# Side-chain requirements of a minibinder for a DinB-like protein

The target was a DinB-like domain-containing protein from Chitinophagaceae, possibly one domain of a longer chain. The binder was a helical minibinder of 70 residues.

Target sequence: MKQPYNLVYGDFYKHYVSLVQDKSVRKAIKKNTQDFLQLLDDIPASKIDYAYADGKWTIKQLVQHIIDAERVFSYRALRIARYDETHLAGFDENTWAERTDVSARGWKDMIREFRQLRKSNELMIDDFNIEQLNSTGTASNHPVSVAALCYIMAGHVQHHMNILKERYLSKK

Starting binder: GFEDLPPEEQAAVRRAMDALYAEYRRRRGRMSADTYAVIFARLSEDFRGAAKEEFYRLVTQVVAEHFRRH

Backbone model:
């Protein structure tokens, strides 16, 4: 299947992009959203504070990280789609996790937040034309195109879904 | 490749890799692509040409291995 995108991304993001097989960014993100929401619905409430080892995030902290990263990646996609040439900062997920207290957040509210965030981002991405999808900017000191950011959004979630299945949920 | 670099550049790349591993340990292995990109930019700011290309290649291998394991 021929894709119309010029995918530009730093080699460090190759893993995220490689996890996404669809040739359409719109289809890729929608499937990814459905898969992740199904996984979250399957996680027992009794496990949301579980971490598989000392120093690792709990499931709840990991999901908060996914929500935070989604906002960062979609913000980059928005700015680059508007041809904003500002060099966009990276983020330190460890520092953000340390400065976030998820204990007071309701688990169902966190799932609802991700669902609504993806619904909003899917509408934004659906509205991008091919010129906007091929636009390239600078984020975290590497060139990246809007289309690549869409694959990175899906791939980042897929990466963490794989970790949840393999390390948090595999024995219980 | 790396072996083609002058010895002083080889030593500088090794020191940069040591610094990368120190950051990895400090962060308890919690690294994202964004984190590797920020660290790479900082550690490579004085590298040019072939030395920068080889450091980038070595870091790319570390990133690939990291995601295979984590």
């Amino acid at each position: 299947m021929k894709q119309p995108y010029n995918l530009v991304y730093g080699d460090f993001y190759k893993h995220y992009v490689s996890l996404v097989q669809d040739k359409s960014v719109r289809k890729a993100i929608k499937k990814n959203t459905q898969d992740f929401l199904q996984l979250l619905d399957d996680i027992p409430a009794s496990k949301i504070d579980y971490a598989y080892a000392d120093g690792k995030w709990t499931i709840k902290q990991l999901v908060q990280h996914i929500i935070d990263a989604e906002r960062v990646f979609s913000y980059r996609a928005l700015r680059i789609a508007r041809y904003d040439e500002t060099h966009l900062a990276g983020f330190d997920e460890n520092t953000w996790a340390e400065r976030t207290d998820v204990s007071a957040r309701g688990w169902k509210d966190m799932i609802r937040e991700f669902r609504q965030l993806r619904k909003s981002n899917e509408l934004m991405i659906d509205d991008f034309n091919i010129e906007q999808l091929n636009s390239t900017g600078t984020a975290s000191n590497h060139p990246v195109s809007v289309a690549a950011l869409c694959y990175i959004m899906a791939g980042h979630v897929q990466h963490h879904m794989n970790i949840l299945k393999e390390r948090y949920l595999s024995k219980k | 490749g790396f072996e083609d670099l002058p010895p002083e550049e080889q030593a500088a790349v090794r020191r940069a890799m040591d610094a990368l591993y120190a950051e990895y340990r400090r962060r308890r292995g919690r690294m994202s692509a964004d984190t590797y990109a920020v660290i790479f930019a900082r550690l490579s700011e004085d590298f040019r040409g072939a030395a920068k290309e080889e450091f980038y290649r070595l870091v790319t291998q570390v990133v690939a291995e990291h995601f295979r394991r984590h």

The site on the target included a largely aromatic helical stretch (D11, F12, Y13, H15, Y16), a partly acidic segment from G90 to N94, and nearby K56, R76, S140 to H142, and H159. All structures and binding effects described here were computed estimates that would need experimental confirmation. Each variant carried substitutions in the binder and was compared with the template, the best design up to that point.

## 1. R30E, D34G and A37S

Predicted affinity fell with R30E, D34G and A37S. In the binder's loop, E30 traded contacts with target G55 and W57 for a salt bridge to target K56. In helix 2, S37 added a hydrogen bond to target S140, but G34 gave up a salt bridge to target R76 and hydrogen bonds to Y13, S140 and the F91 backbone. Losing that network plausibly outweighed the gains.

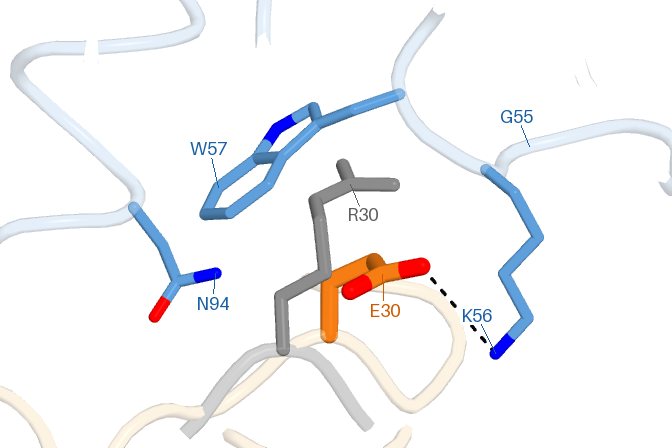
R30E beside target G55, K56, W57 and N94, with the old side chain gray, the new one orange and target residues blue. These views use one predicted model apiece and draw its polar contacts as dashes; the text goes by what most predictions agree on, which may be fewer bonds.

## 2. S32G and F67L

S32G with F67L was predicted to bind much more tightly and became the template. The loop glycine lost serine's side-chain hydrogen bond to target E93 but kept the backbone one. In helix 3, leucine covered target H15, Y16 and H159, as phenylalanine had. Glycine may have eased the turn into helix 2, although neither substitution was tested alone.

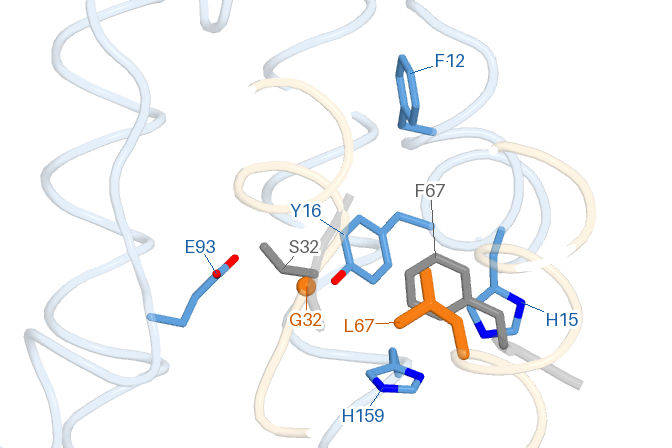
F67L and S32G with target F12, H15, Y16, E93 and H159.

## 3. R27K and R69A

The calculation disfavored R27K with R69A. Lysine in helix 1 preserved the salt bridge to target D92, and A69 in helix 3 preserved a backbone hydrogen bond to target R167. Apart from a lost hydrogen bond between binder T35 and the target F91 backbone, the contacts offered little explanation.

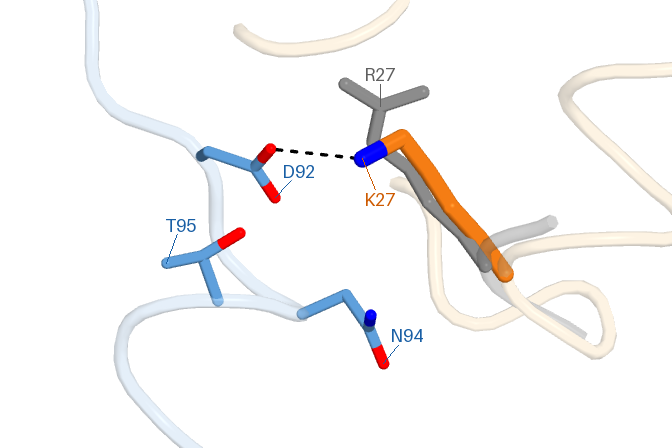
R27K near target D92, N94 and T95.

## 4. A37G and L67V

A37G and L67V sharply reduced predicted binding, and the binder could not be placed reliably. Binder A37 had rested on target F12, and L67 on target H15, Y16 and H159. Both substitutions removed nonpolar surface and introduced residues less suited to a helix, so either could have been responsible.

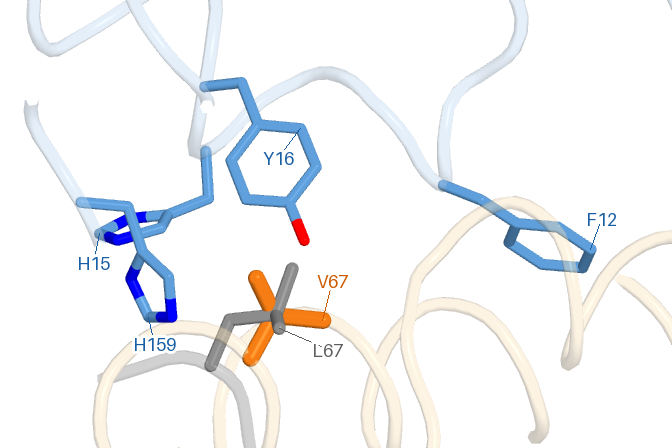
L67V with target F12, H15, Y16 and H159.

## 5. R28F, D34L and L67M

Predicted affinity fell steeply with R28F, D34L and L67M, leaving no dependable model of the complex. The loop's R28 had only grazed target G55, and methionine kept position 67 hydrophobic. D34L was the likeliest cause, since leucine could neither pair with target R76 nor accept hydrogen bonds from target Y13 and S140.

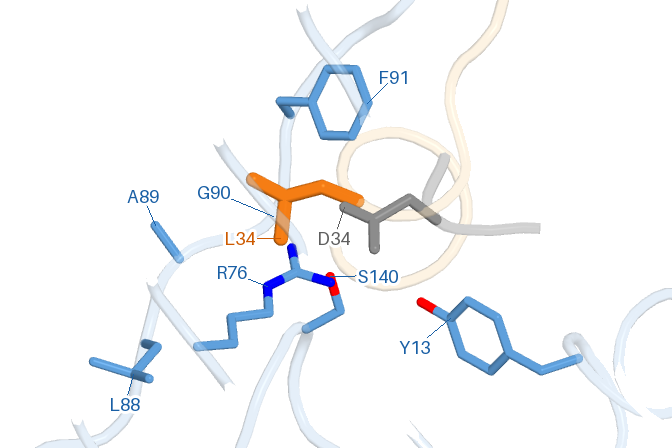
D34L, laid onto the earlier design's pose, with target Y13, R76, F91 and S140.

## 6. R30K, A41Y and Y56L

R30K, A41Y and Y56L were strongly disfavored by the calculation, which found no convincing placement. Leucine could not reproduce the hydrogen bonds from Y56 in helix 3 to target D11. Tyrosine may also have crowded target N141, where A41 in helix 2 had fitted, while lysine removed the arginine that had contacted target G55, W57 and N94.

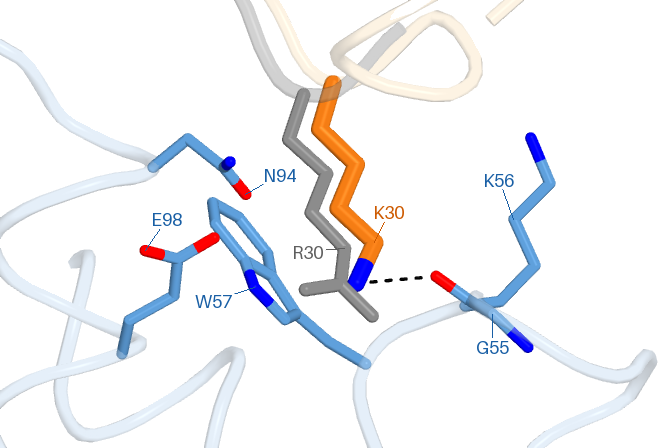
R30K near target G55, K56, W57 and N94.

## 7. D34E and L67F

Predicted binding improved with D34E and L67F, and both were carried forward. The longer glutamate kept aspartate's polar network and also lay against target E93. Restored F67 touched the same target residues as leucine. Elsewhere, binder R27 gained a hydrogen bond to target N94, and the A33 backbone one to target Y16, suggesting a subtly different seating.

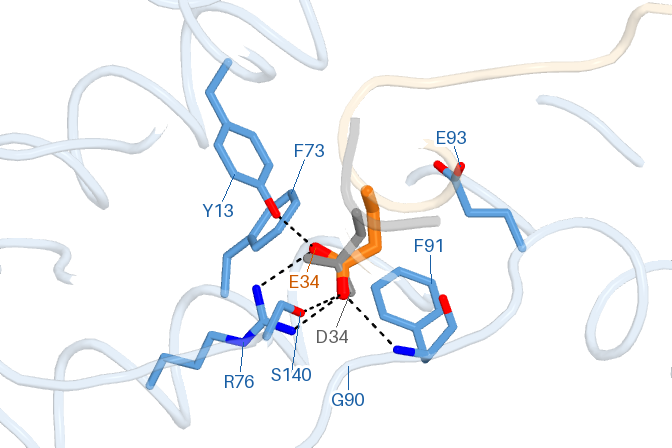
D34E among target Y13, R76, F91, E93 and S140.

## 8. R27L and E34M

R27L with E34M was predicted to bind far more weakly. L27 still touched target N94 but lost the salt bridge to target D92. M34 nestled among target H65, F73, F91, E93 and H156, without the bonds to R76, Y13 and S140. Nonpolar packing apparently could not replace the charge pairs.

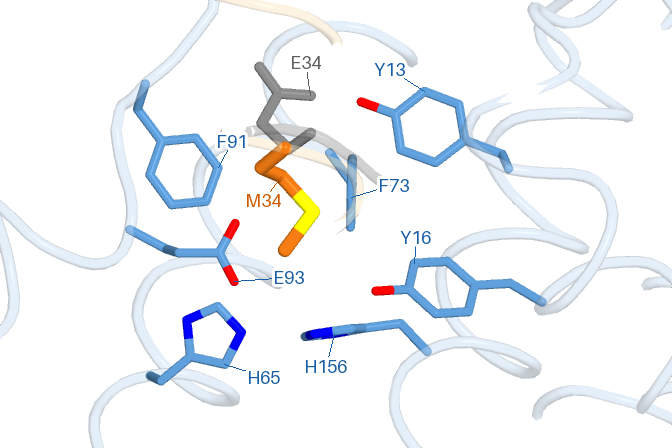
E34M among target Y13, H65, F73, F91, E93 and H156.

## 9. R30A, A37E and V63A

R30A, A37E and V63A were predicted to destabilize the complex greatly. A30 lost its hold on target G55 and W57. E37 put a charge against target F12 and Y13 with no compensating partner, probably at a cost in desolvation. In helix 3, the smaller A63 still met target F12, but binder T60 lost contact with that ring and F67 with target Y16.

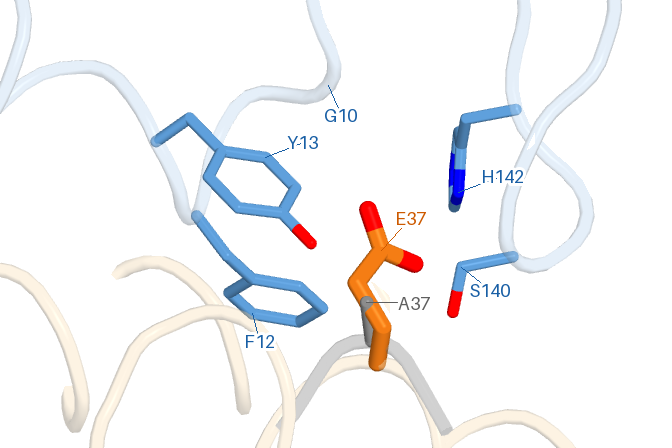
A37E beside target F12, Y13, S140 and H142.

## 10. R27Y and A33L

With R27Y and A33L, predicted affinity dropped heavily and the binder's position became uncertain. Tyrosine could not form R27's salt bridge to target D92. A33, at the start of helix 2, had sat against target F12, Y13 and Y16, where leucine may have been too bulky.

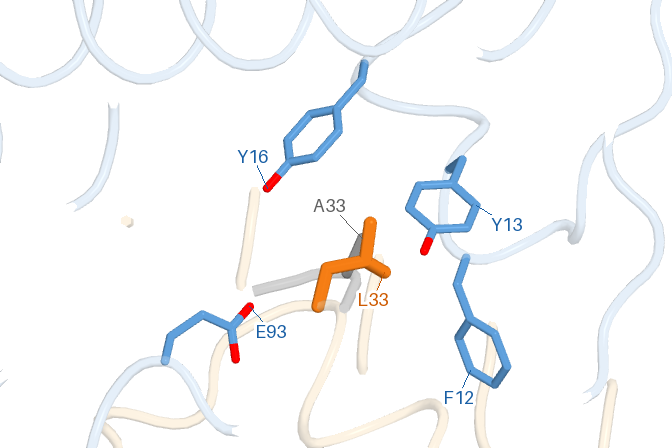
A33L with target F12, Y13, Y16 and E93.

## 11. R30E, F40Y and A41S

The calculation favored R30E, F40Y and A41S, giving a new template. E30 lay against target K56 and hydrogen-bonded to the W57 backbone and, through its own backbone, to N94. In helix 2, Y40 kept phenylalanine's contacts with target F12 and H142, while S41 added a hydrogen bond to target N141. R30E had also appeared in variant 1, so that earlier decline more likely reflected its companions.

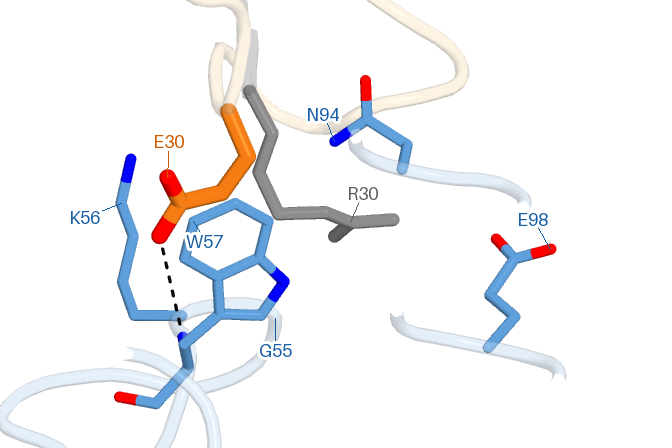
R30E with target G55, K56, W57 and N94.

## 12. G29W, A33V and E34D

Predicted binding was greatly reduced by G29W, A33V and E34D. W29 found no stable target contact and cost the loop a flexible glycine. V33 met the same target rings as alanine, and D34 kept the acidic network, but binder R27, E30 and G32 each lost a hydrogen bond. Since aspartate had served in earlier templates, loop strain or crowding at 33 seemed more likely causes.

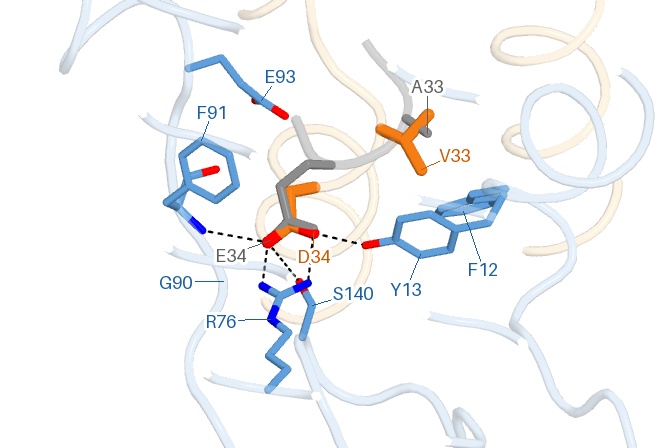
E34D and A33V with target F12, Y13, R76, F91, E93 and S140.

## 13. V38F and F67L

Predicted affinity fell with V38F and F67L. In helix 2, F38 extended valine's contacts with target G90 and F91 to D92, but binder E34 lost its hydrogen bond to target S140. L67 reached only target H15. Leucine had covered Y16 and H159 too in variant 2, so the bulkier F38 may have shifted the binder.

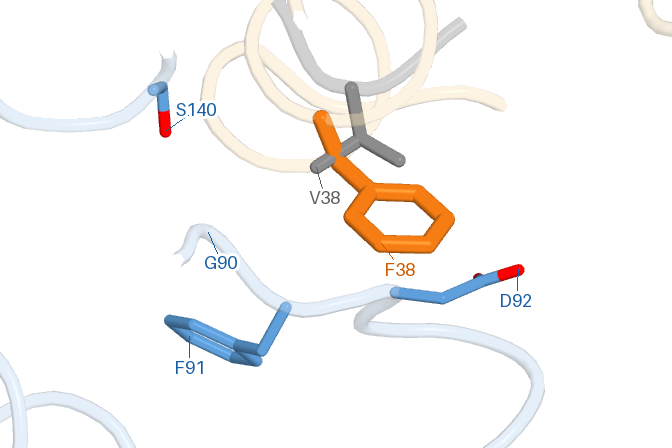
V38F against target G90, F91, D92 and S140.

## 14. T35G and F67G

T35G and F67G were predicted to weaken binding severely. G35 kept only a backbone hydrogen bond to target E93. G67 made a backbone hydrogen bond to target H15 but lost the packing on H15, Y16 and H159. Beyond these losses, the glycines may have loosened helices 2 and 3.

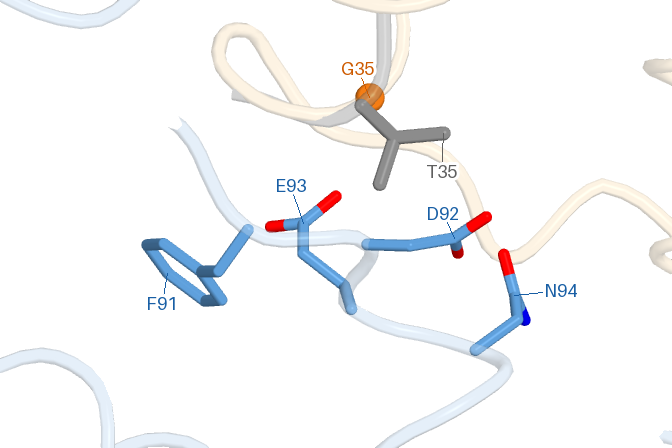
T35G near target F91, D92, E93 and N94.

## 15. R28G and Y36F

R28G with Y36F was predicted to stabilize the complex and was adopted as the template. G28 lost a backbone hydrogen bond to target K56, and F36 in helix 2 only brushed target F12, against which tyrosine had rested. Binder E30 exchanged its hydrogen bond to target W57 for a salt bridge to K56. Removing a positive charge near that lysine may have helped, though the contacts did not settle the cause.

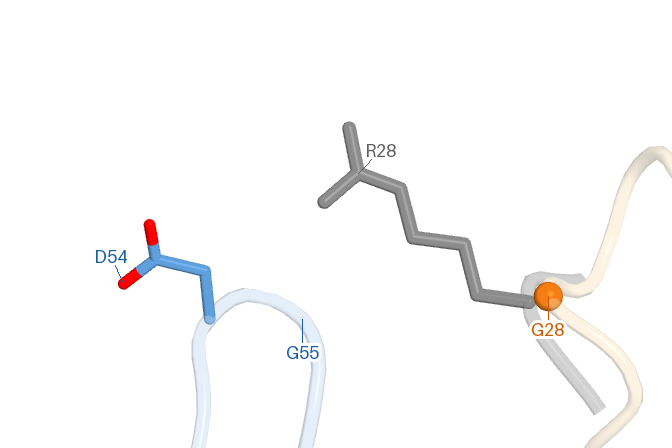
R28G near target D54 and G55.

## 16. R27Y, Y56N and T60V

The calculation strongly disfavored R27Y, Y56N and T60V and yielded no trustworthy arrangement. Tyrosine again removed the charge facing target D92. In helix 3, Y56 and T60 had both lain on target D11 and F12. Asparagine was probably too short to replace the tyrosine, and valine lacked threonine's hydroxyl.

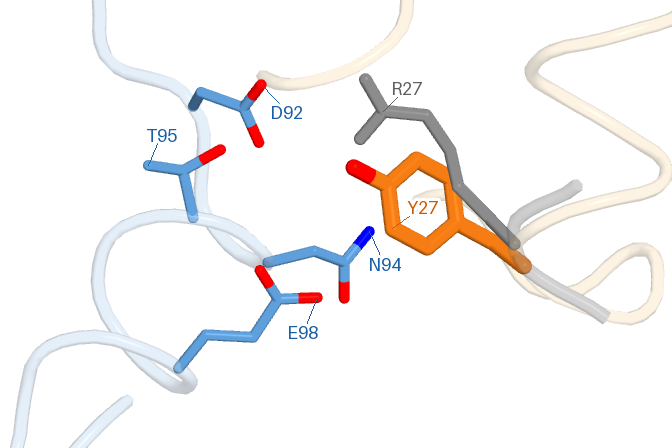
R27Y near target D92, N94, T95 and E98.

## 17. A33I and V63I

A33I with V63I was predicted to bind much more weakly. Both isoleucines kept their predecessors' packing partners, including target F12. However, hydrogen bonds were lost from position 33 to target Y16, from binder E34 to target F91, and from binder Y56 to the target D11 side chain. The added bulk probably displaced the binder.

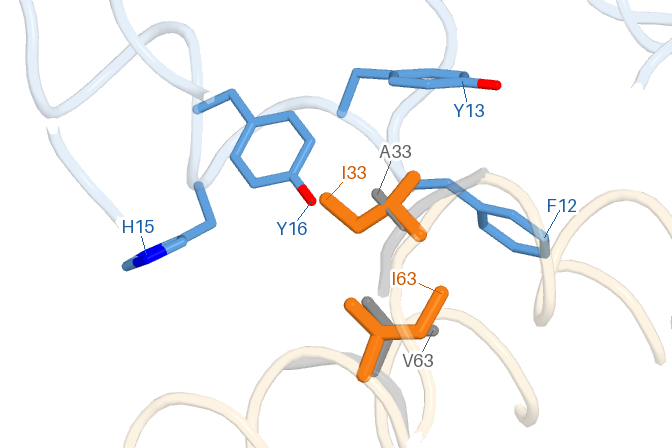
A33I and V63I against target F12, Y13, H15 and Y16.

## The best design

Variant 15 was the best overall, with a confidently modelled interface and far better predicted binding than the start. It carried R28G, R30E, S32G, D34E, Y36F, F40Y and A41S.

Final binder: GFEDLPPEEQAAVRRAMDALYAEYRRRGGEMGAETFAVIYSRLSEDFRGAAKEEFYRLVTQVVAEHFRRH

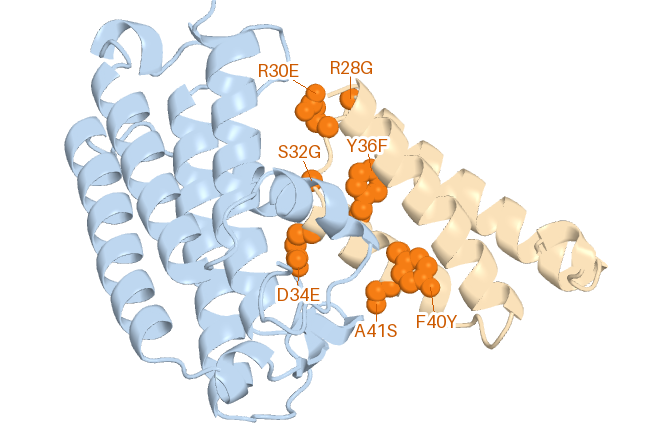
The final complex, with the target pale blue, the binder pale orange and side chains that differ from the start as orange spheres.

## What the target wants from a binder

Because substitutions came in groups, these preferences are inferences. The predictions favored an acid at binder position 34, glutamate in the best design, to engage target R76, Y13 and S140. They also favored R27 opposite target D92, T35 at target E93, and a glycine-rich loop presenting E30 to target K56.

Around target F12, the favored binder residues were small A33 and A37, together with V63, T60 and an aromatic residue at 40. Binder Y56 bonded to target D11, compact V38 and S41 suited target G90 and N141, and phenylalanine or leucine at 67 covered target H15, Y16 and H159.

The calculations argued against removing the charge at binder positions 27 or 34, enlarging 33 or 38, placing a charge at 37, replacing Y56 with a shorter residue, and putting glycine at contact positions within the helices.